Side-chain changes in an antibody Fv against an archaeal PIN domain protein

The target is a putative nucleic acid-binding protein from Archaea that contains a PIN domain, used here with this sequence: MIVIDASAIAKYVLKEEHWEQVRDYLTAEPRSLDLALAEVSNAIWKHQVIYRKISSSEAKVLFKVLQKLGADVLILESFVGYLSGATEIAVKLGLDVVFIE

The starting binder is an antibody Fv with heavy and light variable domains: VH: QVQLQQSGPELVKPGASVKMSCKASGYTYMFDIYGWVKQRTGQGLEWIGEILPDVDEVYYNEKFKDKATLTADKSSNTAYMQLSSLTSEDSAVYFCARRWLFGPPQFDYWGQGTTVTVSS VL: DIELTQSPASLSASVGETVTITCRASGNIDDELAWYQQKQGKSPQLLVYKASNLADGVPSRFSGSGSGTQYSLKINSLQPEDFGSYYCQHSRFLFYRTFGGGTKLEIK

Predicted complex (target, then binder):
């Protein structure tokens, strides 16, 4: 089971350094939190509006790509439900919760 | 390796339409982008447009938006270009080319070209 | 939209010479420039991407350089197989692509 977070998804969507490694994870039924889609959307918005590295037309396509990933590739879990479950396991075992970037 | 096989040459009359194909084989990825490039005899390369089939996005050079229509069939890894209202200025070799959305932004694989001859 | 002015339009050189082809952009393109080689009757082949990176299998006698609006392709020790046409190309992240007018390289 592979868990990936918003920064990893953003690397893939925005074609940032080491995005090829994220591509390989995407073929392995990756899991992520539904909150991650909102965070990546904000990263796309920043790249368009603040950093001006992409156009509005490019950002629109990247939002469609992100939606496609969320619908057809990522196994999305509820942030609230996942946090509750991870906290309960960590308390029961005395462990910290670990995520793979 | 990706290979792009384009459909054969077309001899057509002015005012007609033609539809050509570009079939990808070998390693293909989600979010492959197929581009089309025109070259008239003895002239340079002109980008016509490109299609990203996985999200149904098509983009045209403004010069060609009323001439060319790009479509694709994701299940067969085939891109199509239709040219309408043909004139002698449309006589050219048309290349398809491929890039991967998350690879280098340049076309790394090219088809062999489809020759269109518009004769009166 | 970015326009590319490529020079010279044609060039004659002898085997063993070093030649330089230039490409000027109408605005800053942040090294998003590629060079293609097209031999007569063939499809274009990528030589250089991101201004200075050689594509796989390209001989080291080819080199790209430049920044901002001024870019060059240099061919050291010209070989007989190097004749043909050369095109610079600019692309944005998505959608927008433009080619220079081309440089025809002929061997004397």
């Amino acid at each position: 089971m592979i868990v990936i977070d918003a920064s990893a998804i953003a690397k893939y969507v925005l074609k940032e350094e080491h995005w090829e490694q994220v591509r390989d994870y995407l073929t392995a039924e990756p899991r992520s939190l539904d909150l991650a889609l909102a965070e990546v959307s904000n990263a796309i918005w920043k790249h368009q509006v603040i950093y001006r590295k992409i156009s509005s037309s490019e950002a629109k396509v990247l939002f469609k790509v992100l939606q496609k990933l969320g619908a057809d590739v990522l196994i999305l879990e509820s942030f609230v439900g996942y946090l509750s479950g991870a906290t309960e396991i960590a308390v029961k075992l005395g462990l910290d919760v670990v995520f793979i970037e | 390796q990706v290979q792009l096989q384009q459909s054969g040459p077309e001899l057509v009359k002015p005012g007609a339409s033609v539809k050509m194909s570009c079939k990808a084989s070998g390693y293909t990825y989600m979010f492959d982008i197929y581009g089309w490039v025109k070259q008239r005899t003895g002239q340079g390369l002109e980008w016509i447009g490109e299609i990203l089939p996985d999200v149904d996005e098509v983009y045209y050079n403004e010069k060609f938006k009323d001439k060319a229509t790009l479509t694709a069939d994701k299940s067969s890894n085939t891109a199509y270009m239709q040219l309408s209202s043909l004139t002698s200025e449309d006589s050219a070799v048309y290349f398809c080319a491929r890039r991967w959305l998350f690879g280098p932004p340049q076309f790394d694989y090219w088809g062999q070209g489809t020759t269109v001859t518009v004769s009166s | 939209d970015i326009e590319l002015t490529q020079s010279p339009a044609s060039l004659s050189a002898s085997v063993g010479e070093t030649v330089t082809i230039t490409c000027r952009a109408s605005g800053n393109i942040d090294d998003e420039l590629a060079w293609y080689q097209q031999k007569q009757g063939k499809s274009p082949q990528l030589l250089v991407y991101k201004a200075s990176n050689l594509a796989d299998g390209v001989p080291s006698r080819f080199s790209g350089s430049g920044s901002g609006t001024q870019y060059s392709l240099k061919i050291n020790s010209l070989q007989p197989e190097d004749f043909g046409s050369y095109y610079c190309q600019h692309s944005r992240f998505l959608f927008y692509r433009t080619f220079g007018g081309g440089t025809k390289l002929e061997i004397k």

Residues are numbered sequentially along each chain, not by an antibody scheme, and binder residues are marked heavy or light. Every structure and binding outcome described here is computed, and none is measured.

The site is mostly helical. One part comprises target Y12, V13, W19 and R23, with K15 in a loop. The other runs from target S57 to V73 and mixes the nonpolar V61, L62, V65 and L69 with the charged E58, K64 and K68. Each trial alters the running best, which at first is the starting design, and is compared with it.

Trial 1 makes light L94I and light F95Y in CDR-L3. Both original residues rest on target E58 and V61, and the backbone of light L94 hydrogen bonds to E58. Predicted binding is about the same, so neither change is kept. The isoleucine retains only target V61, while the tyrosine lies against S57 and E58. This loop seems able to rearrange its contacts at little cost.

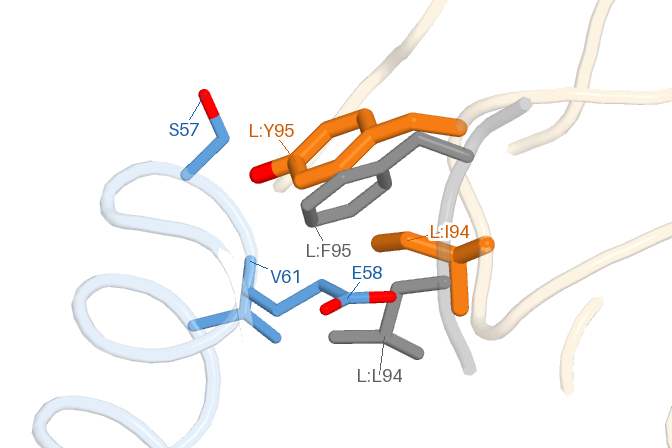
Light F95Y and L94I beside target S57, E58 and V61, with old side chains gray, new ones orange and target residues blue. Each close-up shows one of several predicted models, with close polar atoms joined by dashes; the discussion ignores those that don't recur across predictions.

Trial 2 pairs heavy D54E in CDR-H2 with heavy G103V in CDR-H3. The aspartate only grazes target K68, and the glycine backbone hydrogen bonds to target K15. The variant ranks about level with the running best and is set aside. The longer glutamate forms a salt bridge with target K68 but also approaches the like-charged D72. The valine touches target K15 and W19, and its backbone bonds to R23. With small contact shifts elsewhere, gains and losses may cancel.

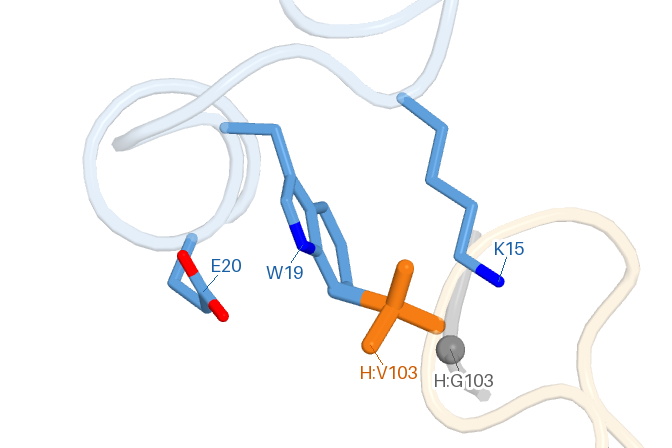
Heavy G103V with target K15, W19 and E20.

Trial 3 tries light F95L alone, replacing the ring that sits on target E58 and V61. Predicted binding hardly moves, and the phenylalanine stays. The leucine contacts target S57 and E58, as tyrosine does, which suggests that an aromatic ring is not essential here.

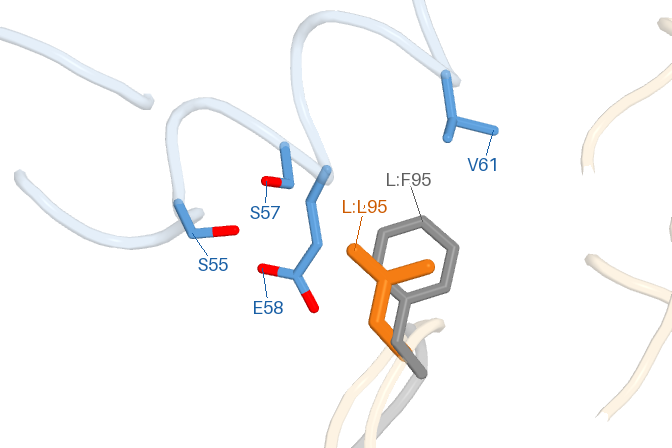
Light F95L with target S55, S57, E58 and V61.

Trial 4 makes heavy E57Y in CDR-H2, where the glutamate lies against target V61 and K64 and forms a salt bridge with that lysine. The ranking is essentially unchanged, and so is the running best. The variant cannot be placed on the target with confidence, so its contacts are unknown, though the outcome hints that the salt bridge is replaceable.

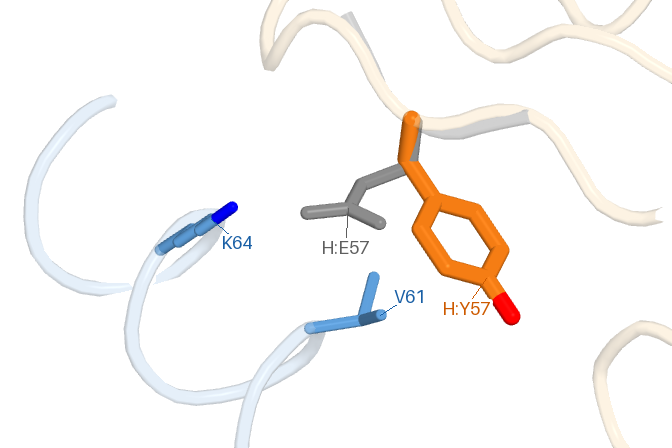
Heavy E57Y with target V61 and K64.

Trial 5 combines heavy F31M in CDR-H1 with light F95M. Heavy F31 sits among target Y12, V65, K68 and L69, while light F95 covers target E58 and V61. This variant is predicted to bind more weakly and is dropped. It has no reliable pose. Since light F95 tolerates other substitutions, losing the heavy F31 ring from its largely nonpolar surroundings is the likelier cause, but the pair does not isolate it.

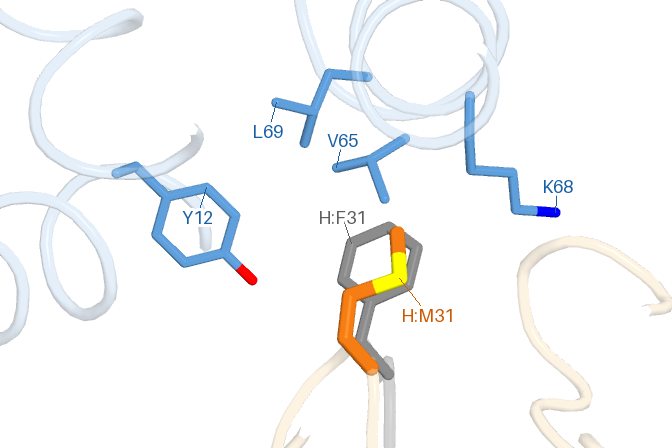
Heavy F31M with target Y12, V65, K68 and L69.

Trial 6 introduces heavy Y29M in CDR-H1, at a tyrosine that just brushes target R23. Predicted binding is similar, and the change is not retained. The methionine makes no consistent contact with the target, as might be expected for a position on the rim of the interface.

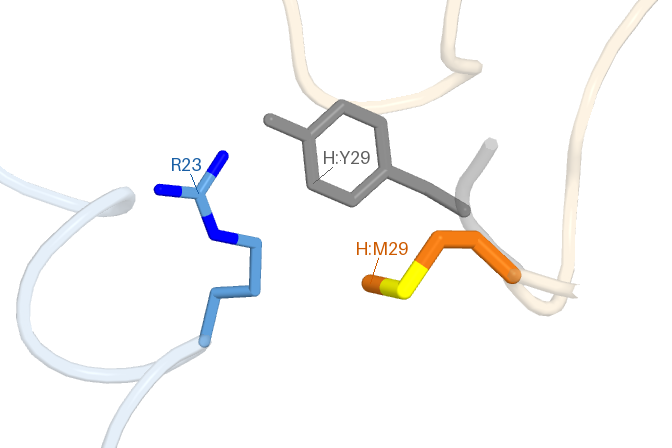
Heavy Y29M with target R23.

Trial 7 makes heavy P104S in CDR-H3, where the proline has only marginal contact with target K15. The two designs rank about equally, so the proline remains. The serine finds no lasting partner on the target, and the loop apparently does not depend on proline's rigidity at this point.

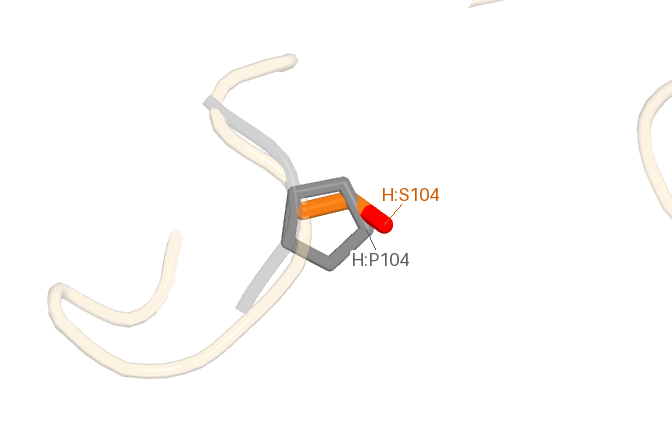
Heavy P104S, with the old binder laid onto the new pose and no target residue near enough to draw.

Trial 8 tests light F93M in CDR-L3. The phenylalanine touches target K15, E58 and L62. There is no clear difference in predicted binding, and the running best stands. The methionine keeps only target L62, suggesting that the ring's contacts with the charged residues add little.

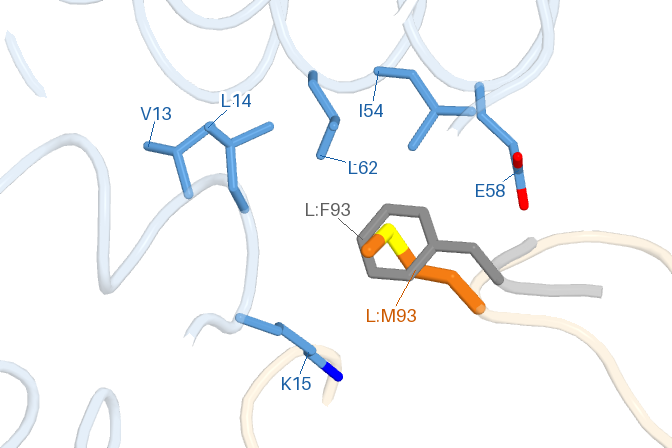
Light F93M with target V13, L14, K15, I54, E58 and L62.

Trial 9 makes heavy F102Y in CDR-H3, at a ring nestled against target Y12, V13, K15 and W19. Predicted binding is much stronger, and this becomes the running best. The tyrosine preserves those contacts, touches target V65 and hydrogen bonds to the backbone of target V13. Phenylalanine also reaches V65 in several earlier variants without benefit, so the hydrogen bond is the more plausible explanation. The added hydroxyl can satisfy a backbone polar group while the ring keeps its nonpolar packing.

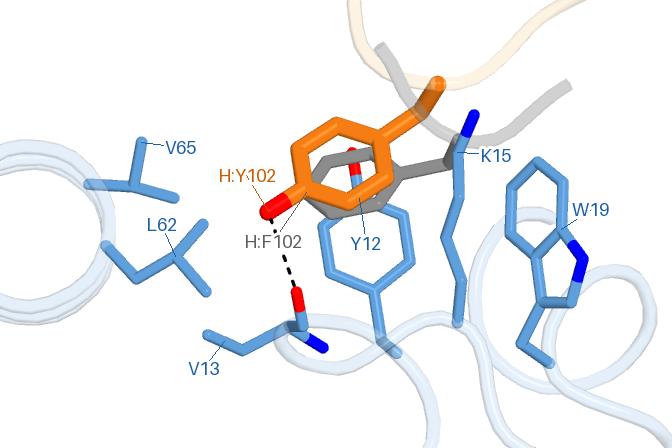
Heavy F102Y with target Y12, V13, K15, W19, L62 and V65.

Trial 10, with heavy Y102 now in place, combines heavy V55W in CDR-H2 and light L94N. The valine rests on target K64 and V65, and the leucine touches target E58 and bonds to it through its own backbone. The variant ranks far lower and is discarded. No dependable pose emerges. Tryptophan may be too bulky against the helix, or asparagine too polar a substitute for leucine, and this trial cannot separate the two.

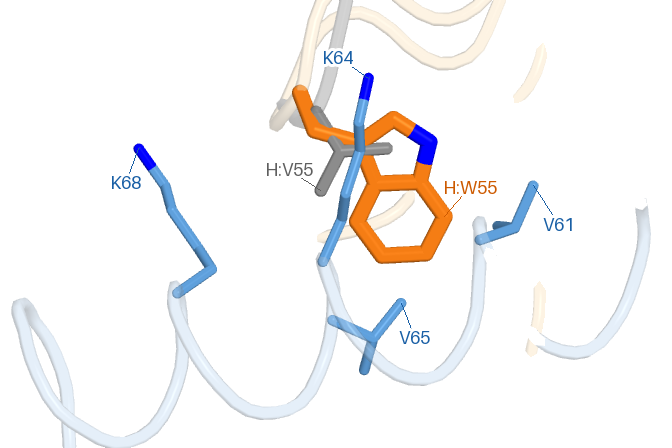
Heavy V55W, with the variant laid onto the earlier design's pose, beside target V61, K64, V65 and K68.

Trial 11 makes heavy L101P in CDR-H3. In the running best, the backbone of this leucine hydrogen bonds to target K15. Predicted binding is much weaker, so the leucine stays. The proline touches target K15 without that bond, and the pose shifts. A few contacts appear elsewhere, but heavy Y102 loses its hydrogen bond to target V13 and its packing against V13 and V65. Proline restricts the backbone and probably pulls its neighbor out of position.

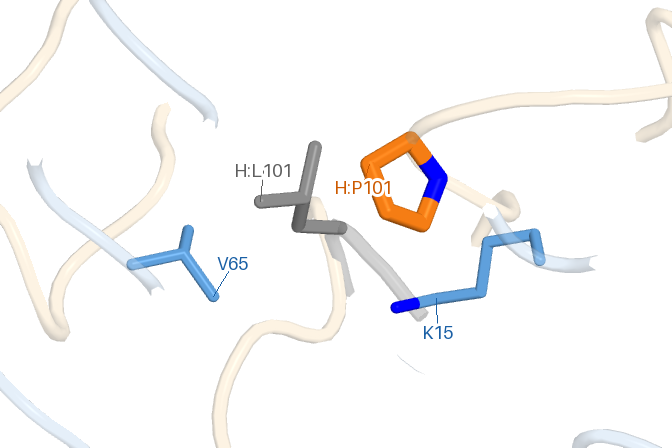
Heavy L101P with target K15 and V65.

Trial 12 tries heavy V55L, at the valine lying against target K64 and V65. It ranks about the same and is not carried forward. The leucine holds those contacts and extends to target K68, while heavy E57 loses touch with target V61. There appears to be room for a slightly larger aliphatic group, although the extra reach brings no net gain.

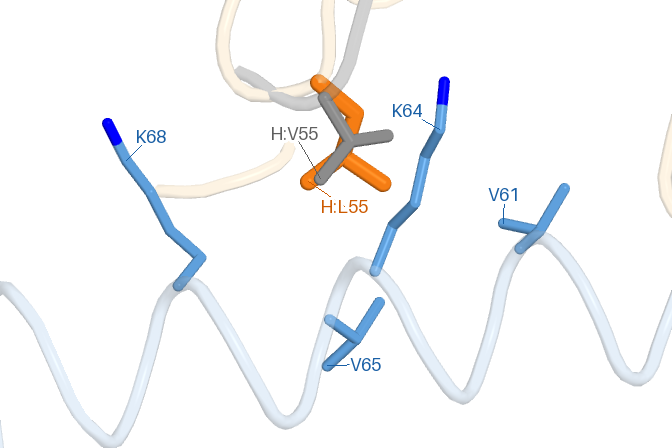
Heavy V55L with target V61, K64, V65 and K68.

Trial 13 makes heavy F31N, replacing a ring that now contacts target V65, K68 and L69. The design is predicted to bind far more weakly, and the change is rejected. Its pose is too uncertain to describe. A small polar amide is probably a poor cover for this hydrophobic patch, and together with the methionine variant the result points to a need for a large nonpolar ring.

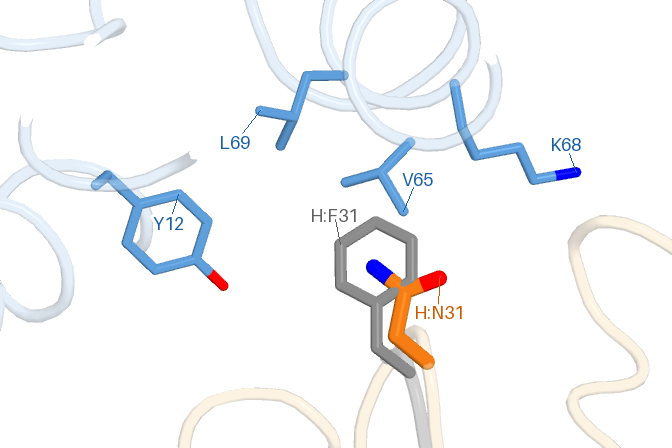
Heavy F31N with target Y12, V65, K68 and L69.

Trial 14 joins heavy V55I with light F93W. The valine contacts target K64 and V65, while the phenylalanine, in the running best, only skims target E58. Predicted binding is stronger, and both changes enter the running best. The isoleucine keeps the valine's partners, and the tryptophan settles against target E58 and L62. Heavy W100 gains target W19, light F95 gains target S57, and the backbone bond to target K15 passes from heavy L101 to heavy Y102. Meanwhile heavy E57 loses target V61 and heavy Y102 loses target V65. Fuller packing by the larger side chains may explain the gain, but neither change can be credited alone.

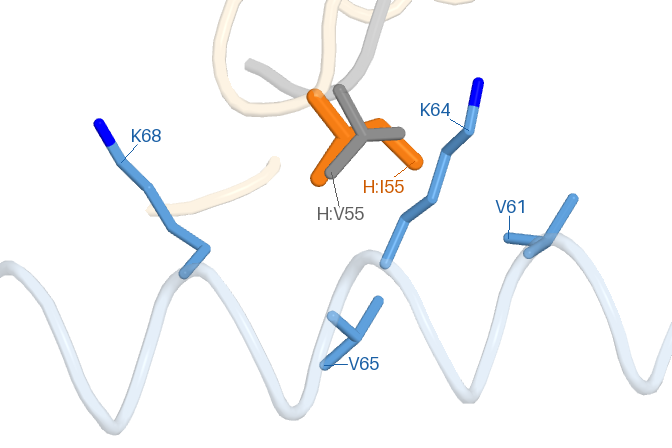
Heavy V55I with target V61, K64, V65 and K68.

Trial 15 alters the same positions with heavy I55W and light W93V. The isoleucine sits on target K64 and V65, and the tryptophan on target E58 and L62. The variant ranks far below the running best and is dropped. Its contacts cannot be assigned reliably. Both variants with tryptophan at heavy 55 fare badly, which suggests crowding, yet each carries a second change, and here the short valine may also leave target L62 uncovered.

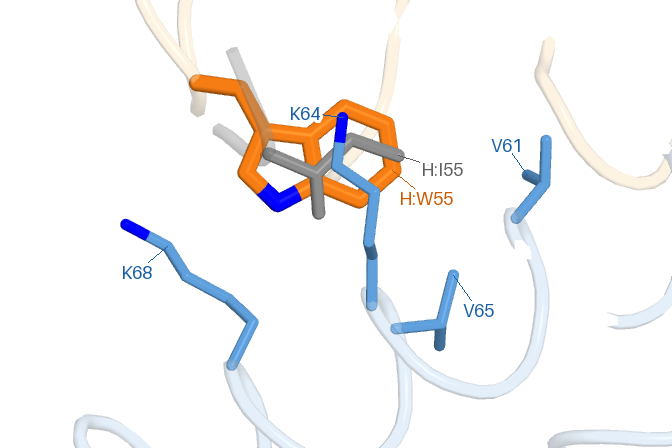
Heavy I55W with target V61, K64, V65 and K68.

Trial 16 makes heavy L52I in CDR-H2, at a leucine with no persistent target contact. The variant is predicted to bind more tightly and becomes the running best. The isoleucine has no persistent contact either, and the only addition is light F95 against target E58. The contacts do not readily explain the gain, though branching closer to the backbone might influence the shape of the loop.

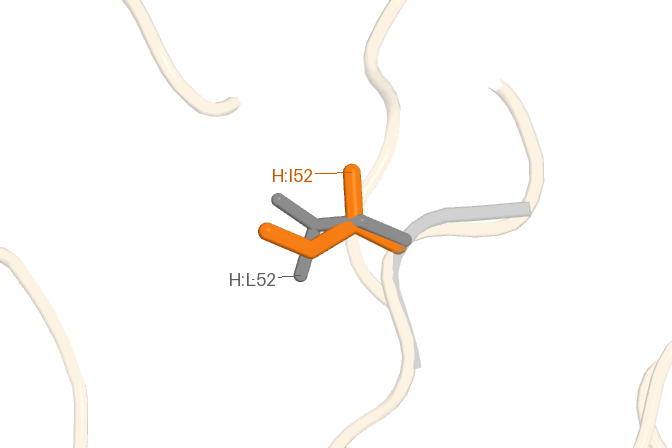
Heavy L52I, with no target residue near enough to draw.

Trial 17 combines heavy Y102F with light F95P. The tyrosine lies against target Y12, V13, K15 and W19, with hydrogen bonds to V13 and K15, and light F95 spans target S57, E58 and V61. Predicted binding is far weaker, and neither change is kept. Heavy F102 touches target Y12, V13 and V65 and keeps its backbone bond to K15, but loses the V13 bond and the packing on K15 and W19. The proline makes no stable contact, and a salt bridge between heavy D54 and target K68 disappears. Losing the hydroxyl probably matters, given trial 9, and the proline may add to the cost.

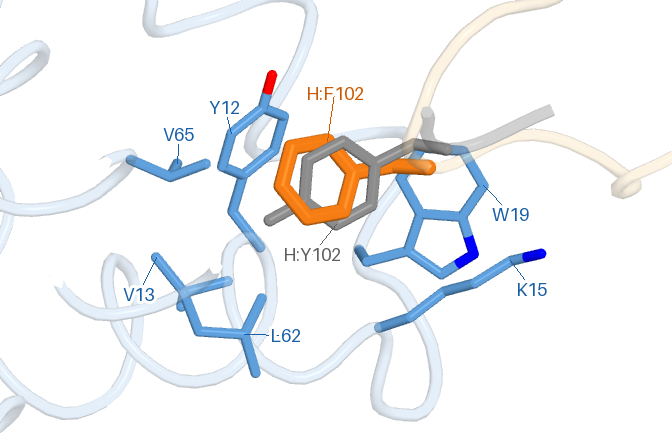
Heavy Y102F with target Y12, V13, K15, W19, L62 and V65.

Trial 18 makes heavy L101V, at a leucine that now only grazes target V65. The design ranks much lower, so the leucine is retained. The valine does not consistently reach the target. Heavy I55 and Y59 gain contact with target V61 and heavy E57 pairs with target K60, while heavy D54 loses its salt bridge to target K68. Since proline and valine are both costly here, leucine may support the conformation of CDR-H3 in a way its direct contacts do not reveal.

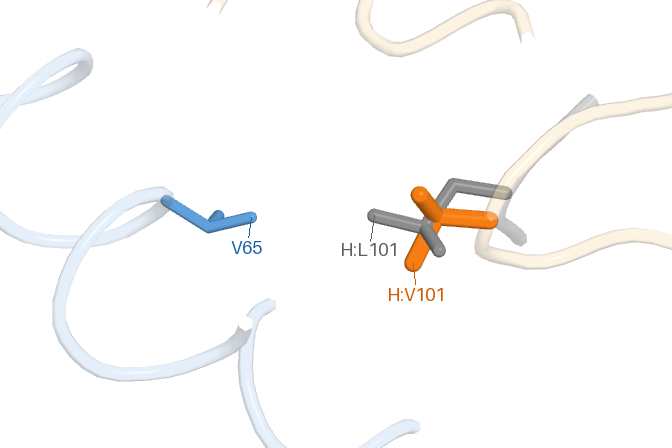
Heavy L101V with target V65.

The best design overall is the one from trial 16. It carries heavy L52I, V55I and F102Y with light F93W, ranks far higher than the start, and has a confidently predicted interface. Its sequence is: VH: QVQLQQSGPELVKPGASVKMSCKASGYTYMFDIYGWVKQRTGQGLEWIGEIIPDIDEVYYNEKFKDKATLTADKSSNTAYMQLSSLTSEDSAVYFCARRWLYGPPQFDYWGQGTTVTVSS VL: DIELTQSPASLSASVGETVTITCRASGNIDDELAWYQQKQGKSPQLLVYKASNLADGVPSRFSGSGSGTQYSLKINSLQPEDFGSYYCQHSRWLFYRTFGGGTKLEIK

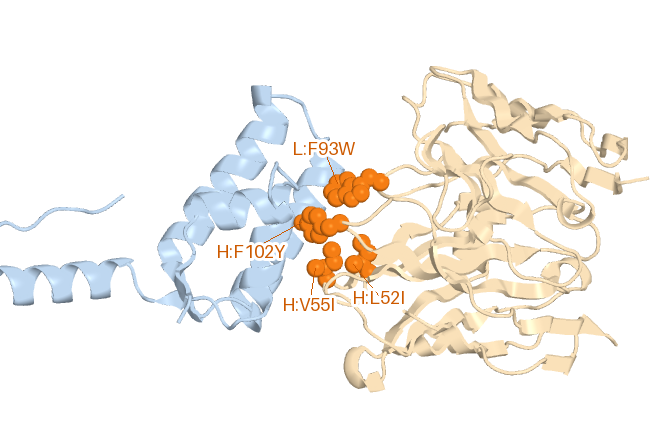
The whole final complex, with the target pale blue, the binder pale orange and the side chains that differ from the start as orange spheres.

Against this target, the predictions favor aromatic side chains on the nonpolar parts of the site. The clearest preferences are tyrosine at heavy 102, which fits against target Y12, V13, K15 and W19 and bonds to the V13 backbone, and phenylalanine at heavy 31 over target V65, K68 and L69. Isoleucine at heavy 55, on target K64 and V65, and tryptophan at light 93, on target E58 and L62, are favored as a pair. Isoleucine at heavy 52 and leucine at heavy 101 matter despite little direct contact.

Heavy W100 on target W19 and R23 and heavy M30 on target V73 extend the interface, though neither is varied. Heavy D54 and E57 pair with target K68 and K64, but lengthening the first or replacing the second shows no clear effect. Light 94 and 95 accept similar, mostly nonpolar side chains near target V61. The predictions argue against a small polar residue at heavy 31 and against proline or valine at heavy 101. Less certainly, because they appear only in paired changes, they also disfavor methionine at heavy 31, tryptophan at heavy 55, valine at light 93, asparagine at light 94 and proline at light 95.